User: The target is a phage protein with this sequence: MGIRENQPNAYSLYESDGWEMLRVLPRDDGTFYLSNKGGMSDKHFKTSVTKDELAKMKRKHKLFRKEELQQQTTIDEFLF
The starting binder is a nanobody, with both chains numbered sequentially: EVQLVESGGGLVQAGGSLRLSCAASGFFIYDYQTYWYRQAPGKEREWVAAINTGGRIGYADSVKGRFTISRDNSKNTVYLQMNSLKPEDTAVYYCNVNEDDGGPDFEYYWGQGTQVTVSS

Folding the sequences together gives this model.
């Protein structure tokens, strides 16, 4: 007996081991609303960011979308 | 049928302990990152702890050292052992799973919650 939360266009960001760190909701004004799902330090976490800030956060904290992690597995198989 | 059922809540004196259970049916709990959240009256829902598919564990600072998350795959259940309880731990406790499959229909699946009340 559960409740499903469905948000079109929302997605999550994960560390390389699959740890969900952030949930991302794109807004109409071009910013992104962030939810802290994985215990990101308050020092680094912001609830609203620009596209450029989000890109910086992804690279600095090594965060990936689910499909990026799936593609990384495929790339690893080809490198042998 | 997919279900998550929380149990183990109740009334306890400050300093006491409770063990919460999040029992899954219709899917394997170890395939998903599982979370404990809580919501006190008049407050936003607060992340408490999580365990991922690989067994990595994380806690909110407010509960570190007092709460322990664990998983028993044979019982398809995730637990939250709560020790040294304080009145500020009073809340409805929820478990959920992240069912992100990379597709357009991203969903979290939430249980109905179990009440924990800590009296002073």
């Amino acid at each position: 007996m559960g409740i499903r939360e469905n948000q079109p266009n929302a997605y999550s960001l994960y560390e390389s081991d699959g740890w969900e760190m952030l949930r991302v909701l794109p807004r109409d004004d071009g910013t992104f609303y962030l939810s802290n799902k994985g215990g990101m330090s308050d020092k680094h976490f912001k609830t609203s960011v620009t596209k450029d800030e989000l890109a910086k956060m992804k690279r600095k904290h090594k965060l990936f979308r689910k499909e990026e992690l799936q593609q990384q597995t495929t790339i690893d198989e080809f490198l042998f | 049928e997919v279900q998550l059922v929380e149990s183990g809540g109740g009334l306890v004196q400050a300093g006491g302990s409770l063990r919460l259970s999040c029992a899954a049916s219709g899917f394997f709990i170890y395939d998903y990152q599982t979370y404990w959240y809580r919501q006190a009256p008049g407050k936003e829902r607060e992340w408490v702890a999580a365990i991922n598919t690989g067994g990595r564990i994380g806690y909110a600072d407010s509960v570190k050292g007092r709460f322990t998350i664990s998983r028993d795959n044979s019982k398809n259940t995730v637990y939250l052992q709560m020790n040294s309880l304080k009145p500020e731990d009073t809340a409805v406790y929820y478990c959920n799973v992240n069912e992100d499959d990379g597709g357009p229909d991203f969903e979290y699946y939430w249980g109905q919650g179990t009440q924990v009340t800590v009296s002073s």

Model: Nothing here has been made or tested; all structures and binding effects are computed predictions.

User: For the first trial, predict the consequence of the binder change Tyr35→Leu/Ala50→Pro for target engagement.

Model: Probably weaker engagement. In the parent sequence, Tyr35 in CDR1 hydrogen-bonds to target Glu20, and Ala50 in CDR2 rests against target Trp19. The variant cannot be placed reliably. Leucine lacks the hydroxyl and proline may distort the backbone, so either could be responsible.

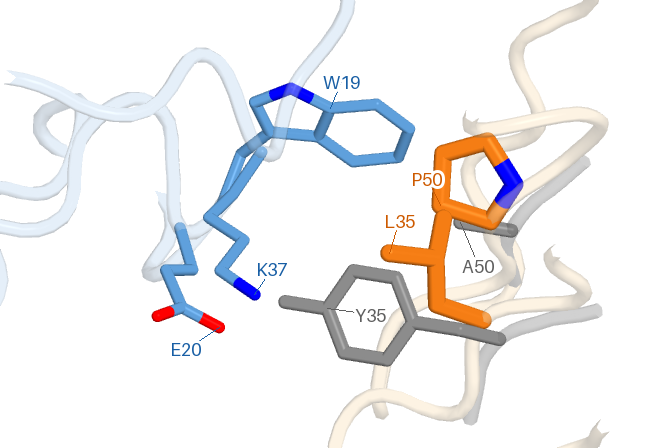
Tyr35→Leu/Ala50→Pro near target Trp19, Glu20 and Lys37, with old side chains gray, new ones orange and target residues blue. In every panel, a dashed line is a polar contact in that particular model; some don't hold up in repeat predictions, and the text doesn't count them.

User: Does Gln33→Asn make this binder stickier to the target?

Model: Yes, it is predicted to be stickier, and it joins the parent sequence. In CDR1, Gln33 touches target Trp19 and bonds to the backbone of Glu20; the shorter asparagine hydrogen-bonds to Glu20 itself. The binder shifts, gaining framework contacts with target Asn36, while Asn52 leaves target Trp19. The benefit may come from this whole reseating.

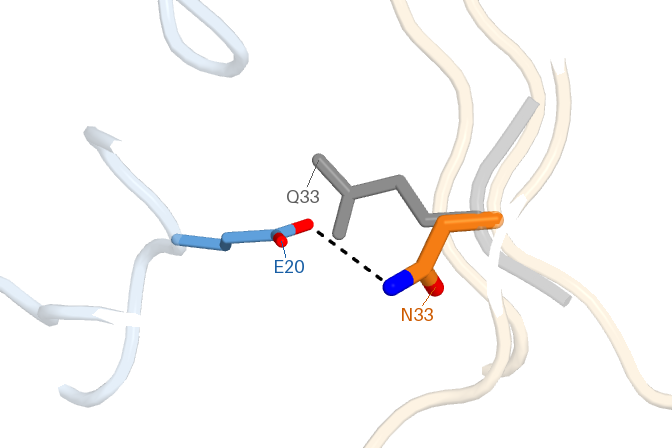
Gln33→Asn beside target Glu20, with the old binder laid onto the new pose.

User: Would Phe106→Tyr make the binder better?

Model: Probably not; it looks worse. Phe106 in CDR3 only grazes target Arg4, whereas tyrosine hydrogen-bonds to target Glu20 and lies against Arg23. The pose moves and binder Asp100 loses its bond to target Tyr14, but with other contacts gained, the decline has no clear explanation.

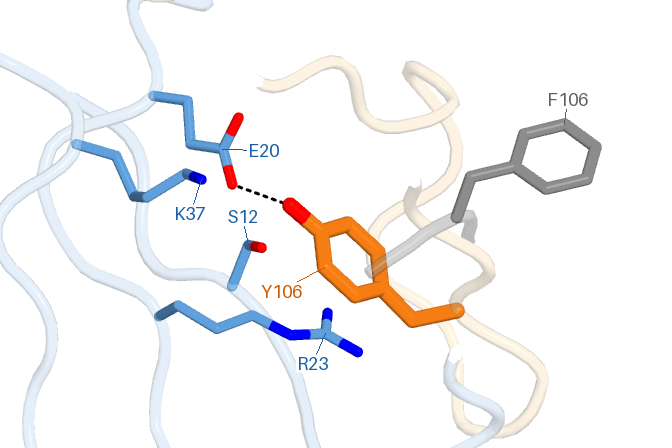
Phe106→Tyr near target Ser12, Glu20, Arg23 and Lys37, with the old binder laid onto the new pose.

User: What does Gly103→Tyr do to target engagement?

Model: It probably weakens it greatly. The backbone of Gly103 in CDR3 hydrogen-bonds to target Arg23, and with tyrosine no dependable binding arrangement emerges. The loop may need a bend that glycine adopts most easily.

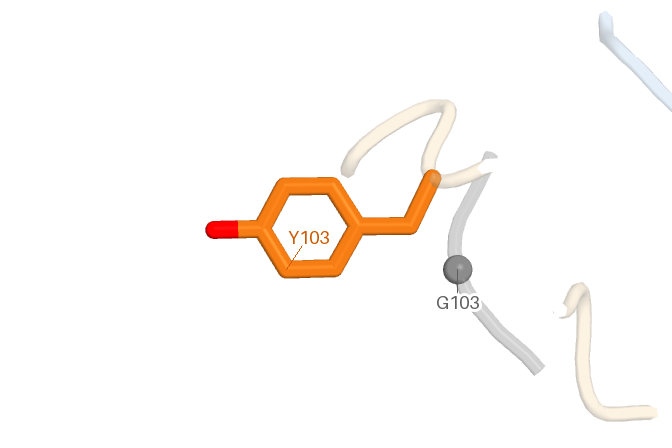
Gly103→Tyr, with no target residue close enough to be drawn.

User: Is the binder stickier with Gly103→Gln/Tyr109→Arg?

Model: No, it is predicted to be far less sticky. The parent's Tyr109 in CDR3 lies along target Gly2, Ile3 and Arg4, but the variant's position is uncertain. Losing Gly103 again is a plausible cause, though an arginine near target Arg4 could also be repelled.

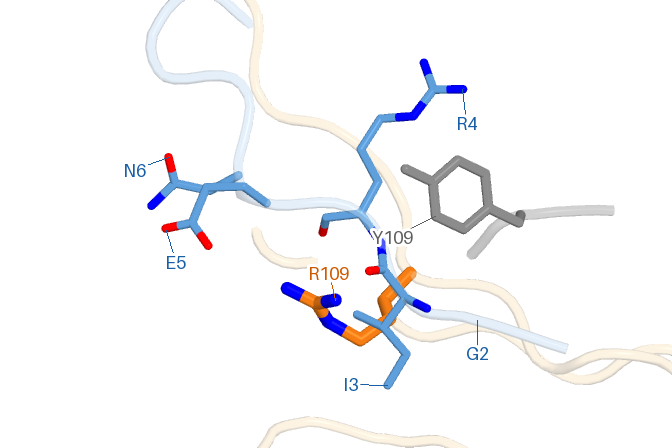
Tyr109→Arg near target Gly2 through Asn6, with the variant laid onto the earlier pose.

User: Would Gly58→Arg improve the binder?

Model: Probably, yes, and it is carried forward. Gly58 in CDR2 hardly reaches target Trp19. Arginine lies against that ring and forms salt bridges with target Glu15 and Asp17. A long, positive side chain suits an aromatic ring flanked by acids, apparently outweighing the lost bond between binder Asp100 and target Tyr14.

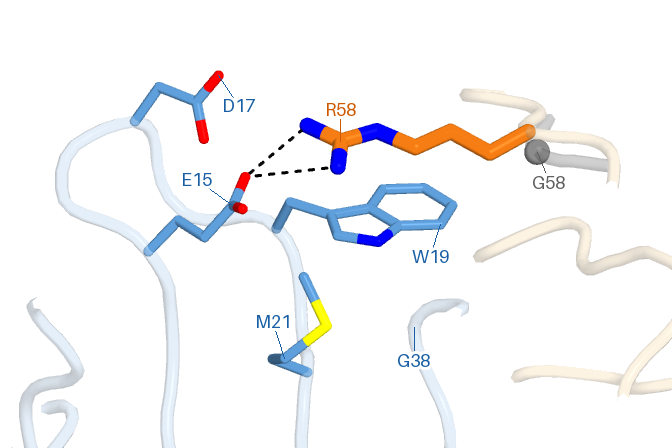
Gly58→Arg among target Glu15, Asp17, Trp19, Met21 and Gly38.

User: Predict the consequence of Ile57→Leu/Asn98→Ile for engagement.

Model: Probably much weaker engagement. Ile57 in CDR2 only brushes target Trp19, while Asn98 in CDR3 hydrogen-bonds to target Glu20 and Lys37 and touches Arg23. The variant finds no convincing fit. A hydrophobic isoleucine among those charges is the likelier problem, though neither change is tried alone.

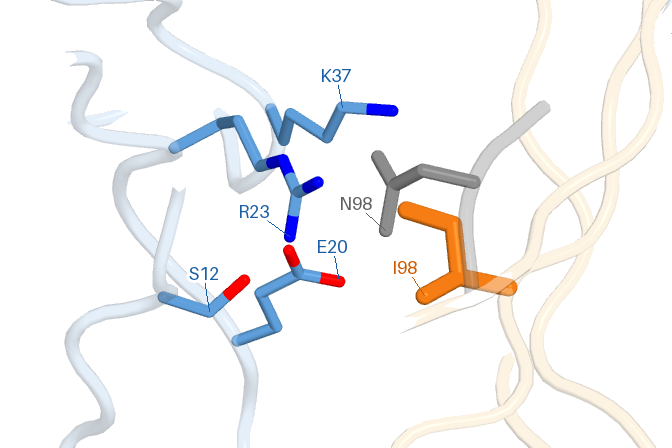
Asn98→Ile near target Ser12, Glu20, Arg23 and Lys37.

User: Does Glu107→Asn/Tyr108→Gln make it stickier?

Model: No, it is predicted to be about equally sticky, so the parent sequence stays. Binder position 107 trades a hydrogen bond with target Ser35 for one with Arg4. Position 108 moves its backbone pairing from target Ile3 to Glu5, and glutamine also bonds to Glu5, Arg23 and Lys37. As the pose shifts, binder Asn98 and Glu99 let go of target Arg23, perhaps cancelling the gains.

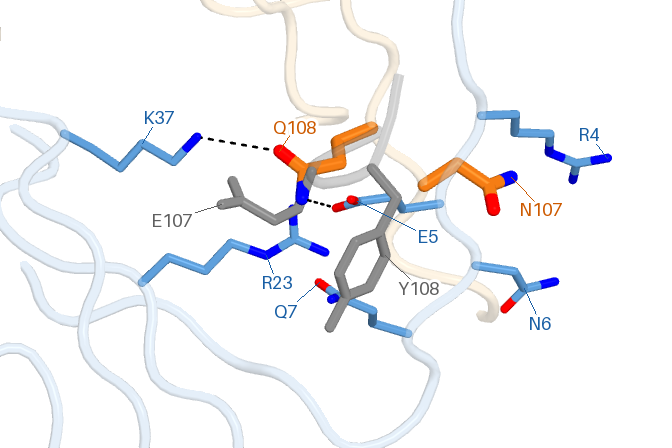
Glu107→Asn/Tyr108→Gln near target Arg4, Glu5, Arg23 and Lys37, with the old binder laid onto the new pose.

User: Would Arg56→Leu/Asn98→His make the binder better?

Model: Probably not; it looks far worse. Leucine keeps the CDR2 contact with target Trp19 but cannot replace Arg56's salt bridge to Asp17. His98 still bonds to target Glu20, yet merely touches Lys37, which asparagine hydrogen-bonds. Either loss could contribute.

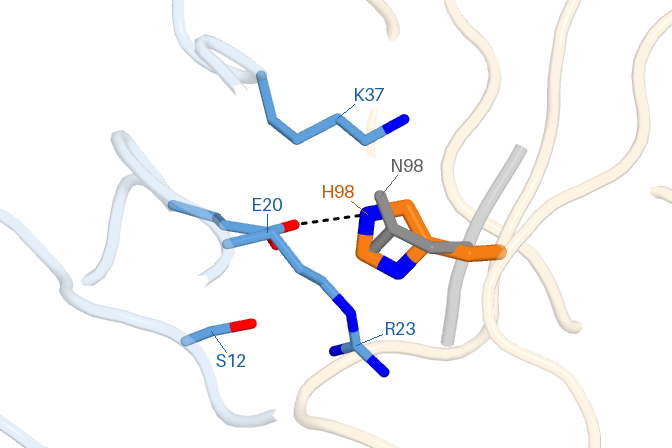
Asn98→His near target Ser12, Glu20, Arg23 and Lys37.

User: How does Arg58→Asn affect engagement?

Model: Engagement is probably much weaker. Asparagine still touches target Trp19 and bonds to the backbone of Gly38, but the salt bridges to Glu15 and Asp17 disappear. Together with the glycine comparison, this suggests that arginine's charge and reach matter here.

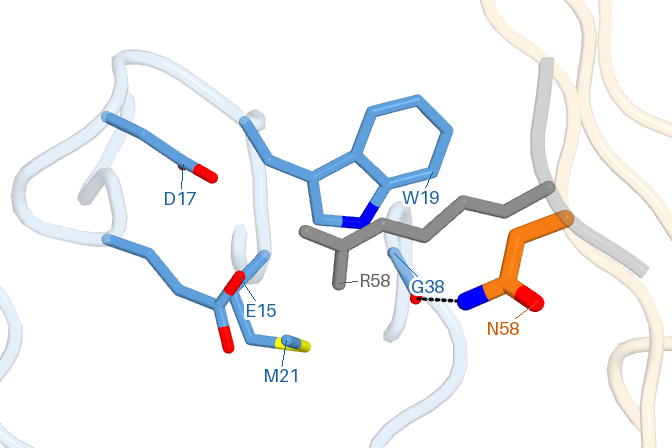
Arg58→Asn among target Glu15, Asp17, Trp19, Met21 and Gly38.

User: Does Asp101→Ser make this binder stickier?

Model: No, its predicted stickiness is about the same, and the change is not kept. Asp101 in CDR3 only skims target Tyr14, Arg23 and Lys66, and serine stays loosely near Tyr14 and Lys66. The acid seems dispensable at this peripheral position.

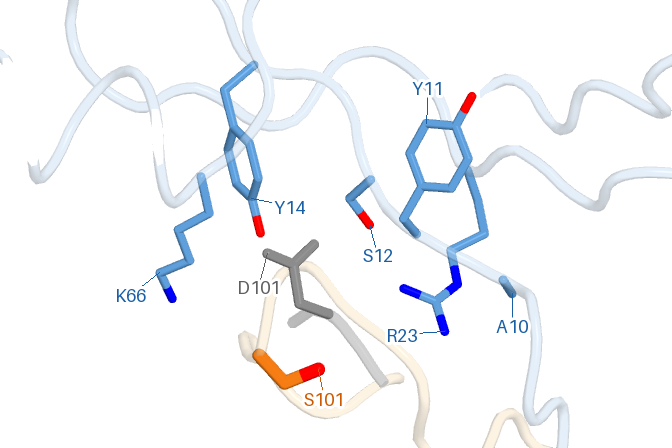
Asp101→Ser near target Tyr14, Arg23 and Lys66.

User: Would Arg56→Tyr/Glu99→Asp be an improvement?

Model: Probably not; it looks worse. Tyr56 gives up the salt bridge to target Asp17 and scarcely meets Trp19. In CDR3, Glu99 has a backbone bond to target Arg23, whereas Asp99 holds no lasting contact. Both positions lose something, so neither can be singled out.

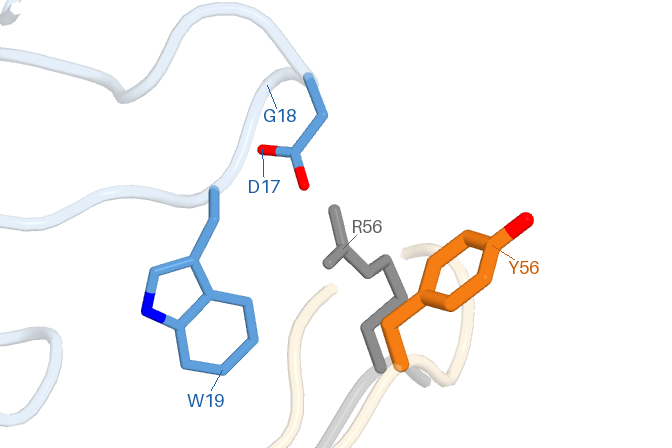
Arg56→Tyr near target Asp17, Gly18 and Trp19.

User: Predict the consequence of Glu107→His for target engagement.

Model: Probably no change in engagement, so the parent sequence stands. Glutamate's hydrogen bond to target Ser35 gives way to histidine resting on target Arg4. Along with the earlier asparagine variant, this suggests a position that accepts various polar side chains.

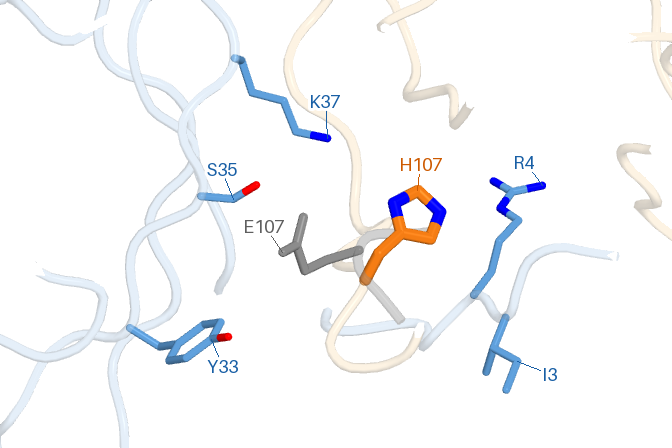
Glu107→His near target Ile3, Arg4, Tyr33, Ser35 and Lys37.

User: Does Arg56→Met make the binder stickier?

Model: No, it is expected to be less sticky. Methionine preserves the packing against target Trp19 but loses the salt bridge to Asp17, and binder Asn98 slips off target Arg23. This single change points to the value of Arg56's charge, which the leucine and tyrosine variants also lack.

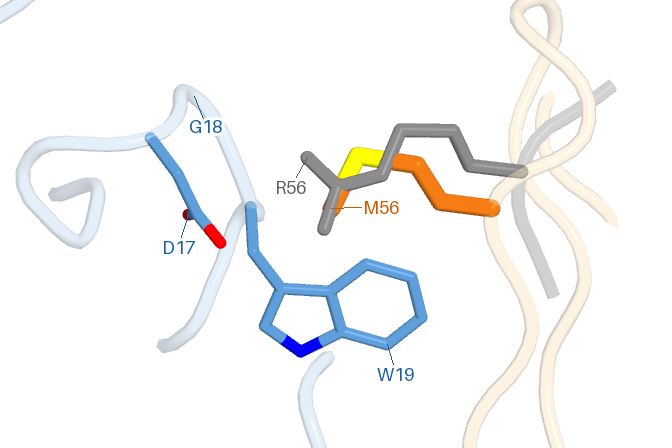
Arg56→Met near target Asp17, Gly18 and Trp19.

User: Would Thr34→Gly/Phe106→Tyr make the binder better?

Model: Probably, yes, and both enter the parent sequence. Position 34 in CDR1 makes no lasting target contact either way. Where Phe106 only grazes target Arg4, Tyr106 hydrogen-bonds to Glu5, lies against Glu5 and Arg23, and bonds through its backbone to Asn6. The binder shifts, bringing Arg45 onto target Ile3 and Asn52 back onto Trp19, while Tyr35 loses its bond to target Glu20.

The same tyrosine looks worse in the earlier trial, with Thr34 and Gly58 present, so its effect seems to depend on context. Gly34 may let the binder settle differently, but it is never tried alone.

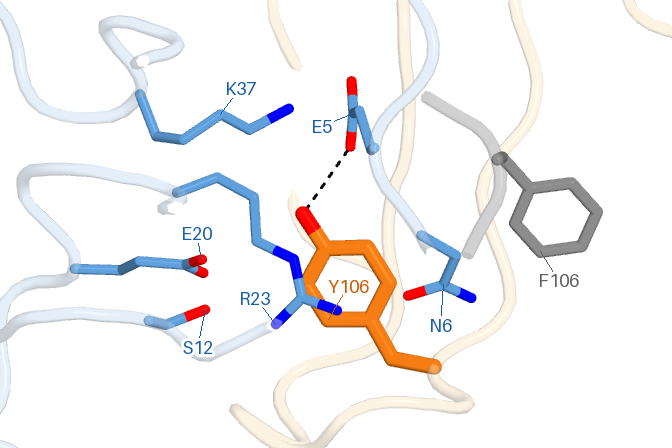
Phe106→Tyr near target Glu5, Asn6, Glu20 and Arg23, with the old binder laid onto the new pose.

User: What follows for engagement from Tyr35→Ile/Tyr106→Ala?

Model: Probably much weaker engagement. Ile35 touches target Lys37 as the tyrosine does, but Ala106 hardly reaches target Glu5 and Arg23, and binder Asn96 loses its bond to Glu5. The contacts implicate position 106, without clearing position 35.

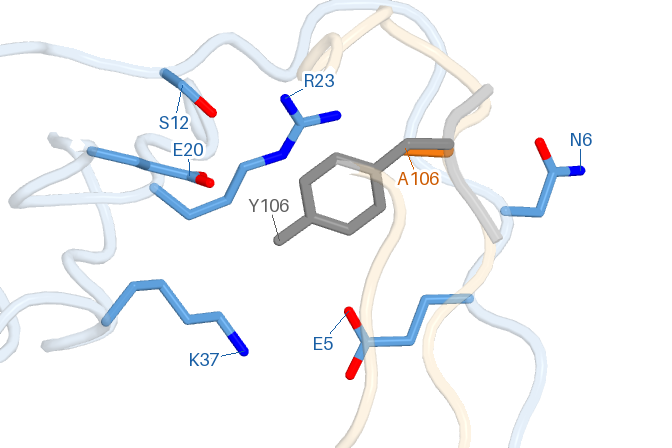
Tyr106→Ala near target Glu5, Asn6, Glu20 and Arg23.

User: Is the binder stickier with Asn52→Leu?

Model: No, it is modelled as far less sticky. Both side chains sit against target Trp19, so the local contact does not explain it. Elsewhere, binder Arg45, Asn96 and Asn98 lose contacts with target Ile3, Glu5 and Glu20 respectively, although others form. Leucine may disturb how CDR2 seats the binder.

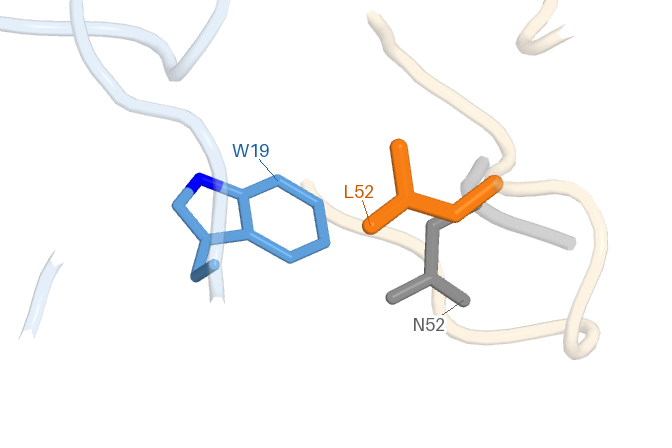
Asn52→Leu beside target Trp19.

User: Would Asn52→Met make it better?

Model: Probably not; it looks worse, though less so than leucine. Methionine also stays on target Trp19, and the binder's Arg45 and Asn96 contacts vanish again, along with Asp100's salt bridge to target Lys66. Both results suggest that a small polar residue fits here better than a larger hydrophobic one.

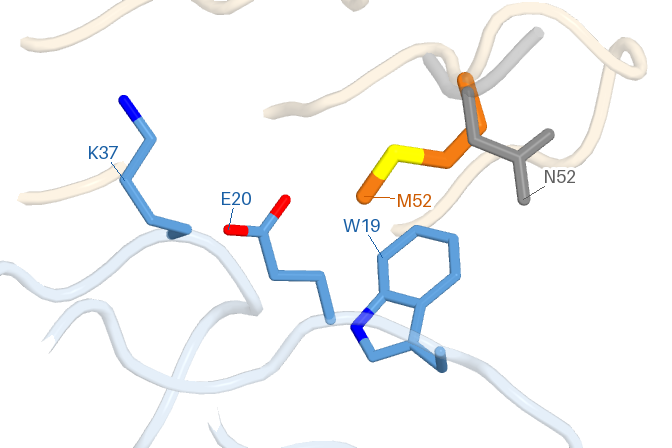
Asn52→Met near target Trp19, Glu20 and Lys37.

User: Predict the consequence of Tyr106→Gly for target engagement.

Model: Probably far weaker engagement. Glycine keeps none of tyrosine's contacts with target Glu5, Asn6 and Arg23, and binder Arg45 and Asn52 lose their packing too. Like the alanine variant, this suggests that the pose relies on a large side chain here.

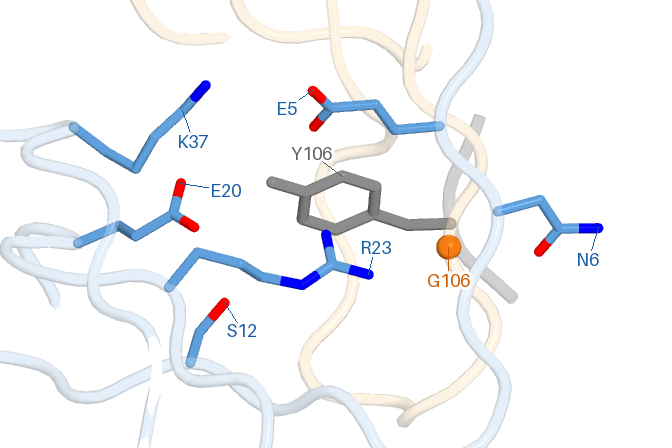
Tyr106→Gly near target Glu5, Asn6, Glu20 and Arg23.

User: Which design comes out best, and what does this target want from a binder?

Model: The best carries Gln33→Asn/Thr34→Gly/Gly58→Arg/Phe106→Tyr and is predicted to bind far better than the start, with a confidently modelled interface.

Its sequence is: EVQLVESGGGLVQAGGSLRLSCAASGFFIYDYNGYWYRQAPGKEREWVAAINTGGRIRYADSVKGRFTISRDNSKNTVYLQMNSLKPEDTAVYYCNVNEDDGGPDYEYYWGQGTQVTVSS

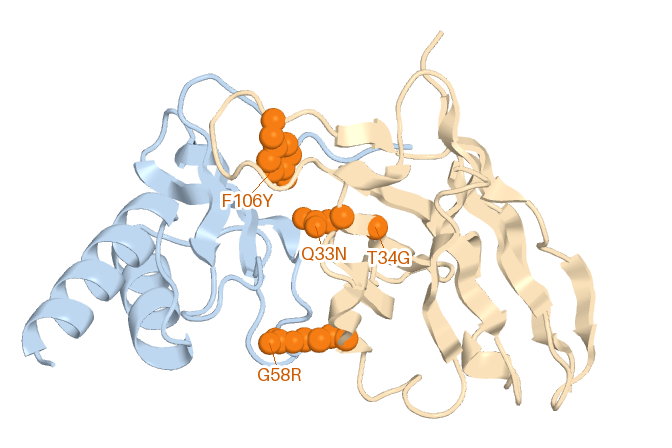
The final complex, with the target pale blue, the binder pale orange and side chains that differ from the start as orange spheres.

The predictions favor long, positive side chains at binder positions 56 and 58, where arginines flank target Trp19 and pair with Asp17 and Glu15 respectively. They favor compact amides nearby: Asn52 against target Trp19, and Asn33 and Asn98 bonding to target Glu20, although Asn98 is only ever changed alongside another residue.

In CDR3, they favor glycine at 103, whose backbone bonds to target Arg23, and, in the design carrying Gly34 and Arg58, tyrosine at 106 between target Glu5 and Arg23. The binder's framework completes the modelled interface, with Trp47 on target Asn36 through Gly39, and Arg45 and Trp110 on the target's N-terminus. Binder positions 101 and 107 look tolerant of other polar residues.

The predictions argue against neutralizing either arginine, putting a larger hydrophobic residue at 52, replacing Gly103 with something bulky or shrinking Tyr106. Touching target Trp19 does not appear sufficient on its own: the favored designs also match the charged residues around it.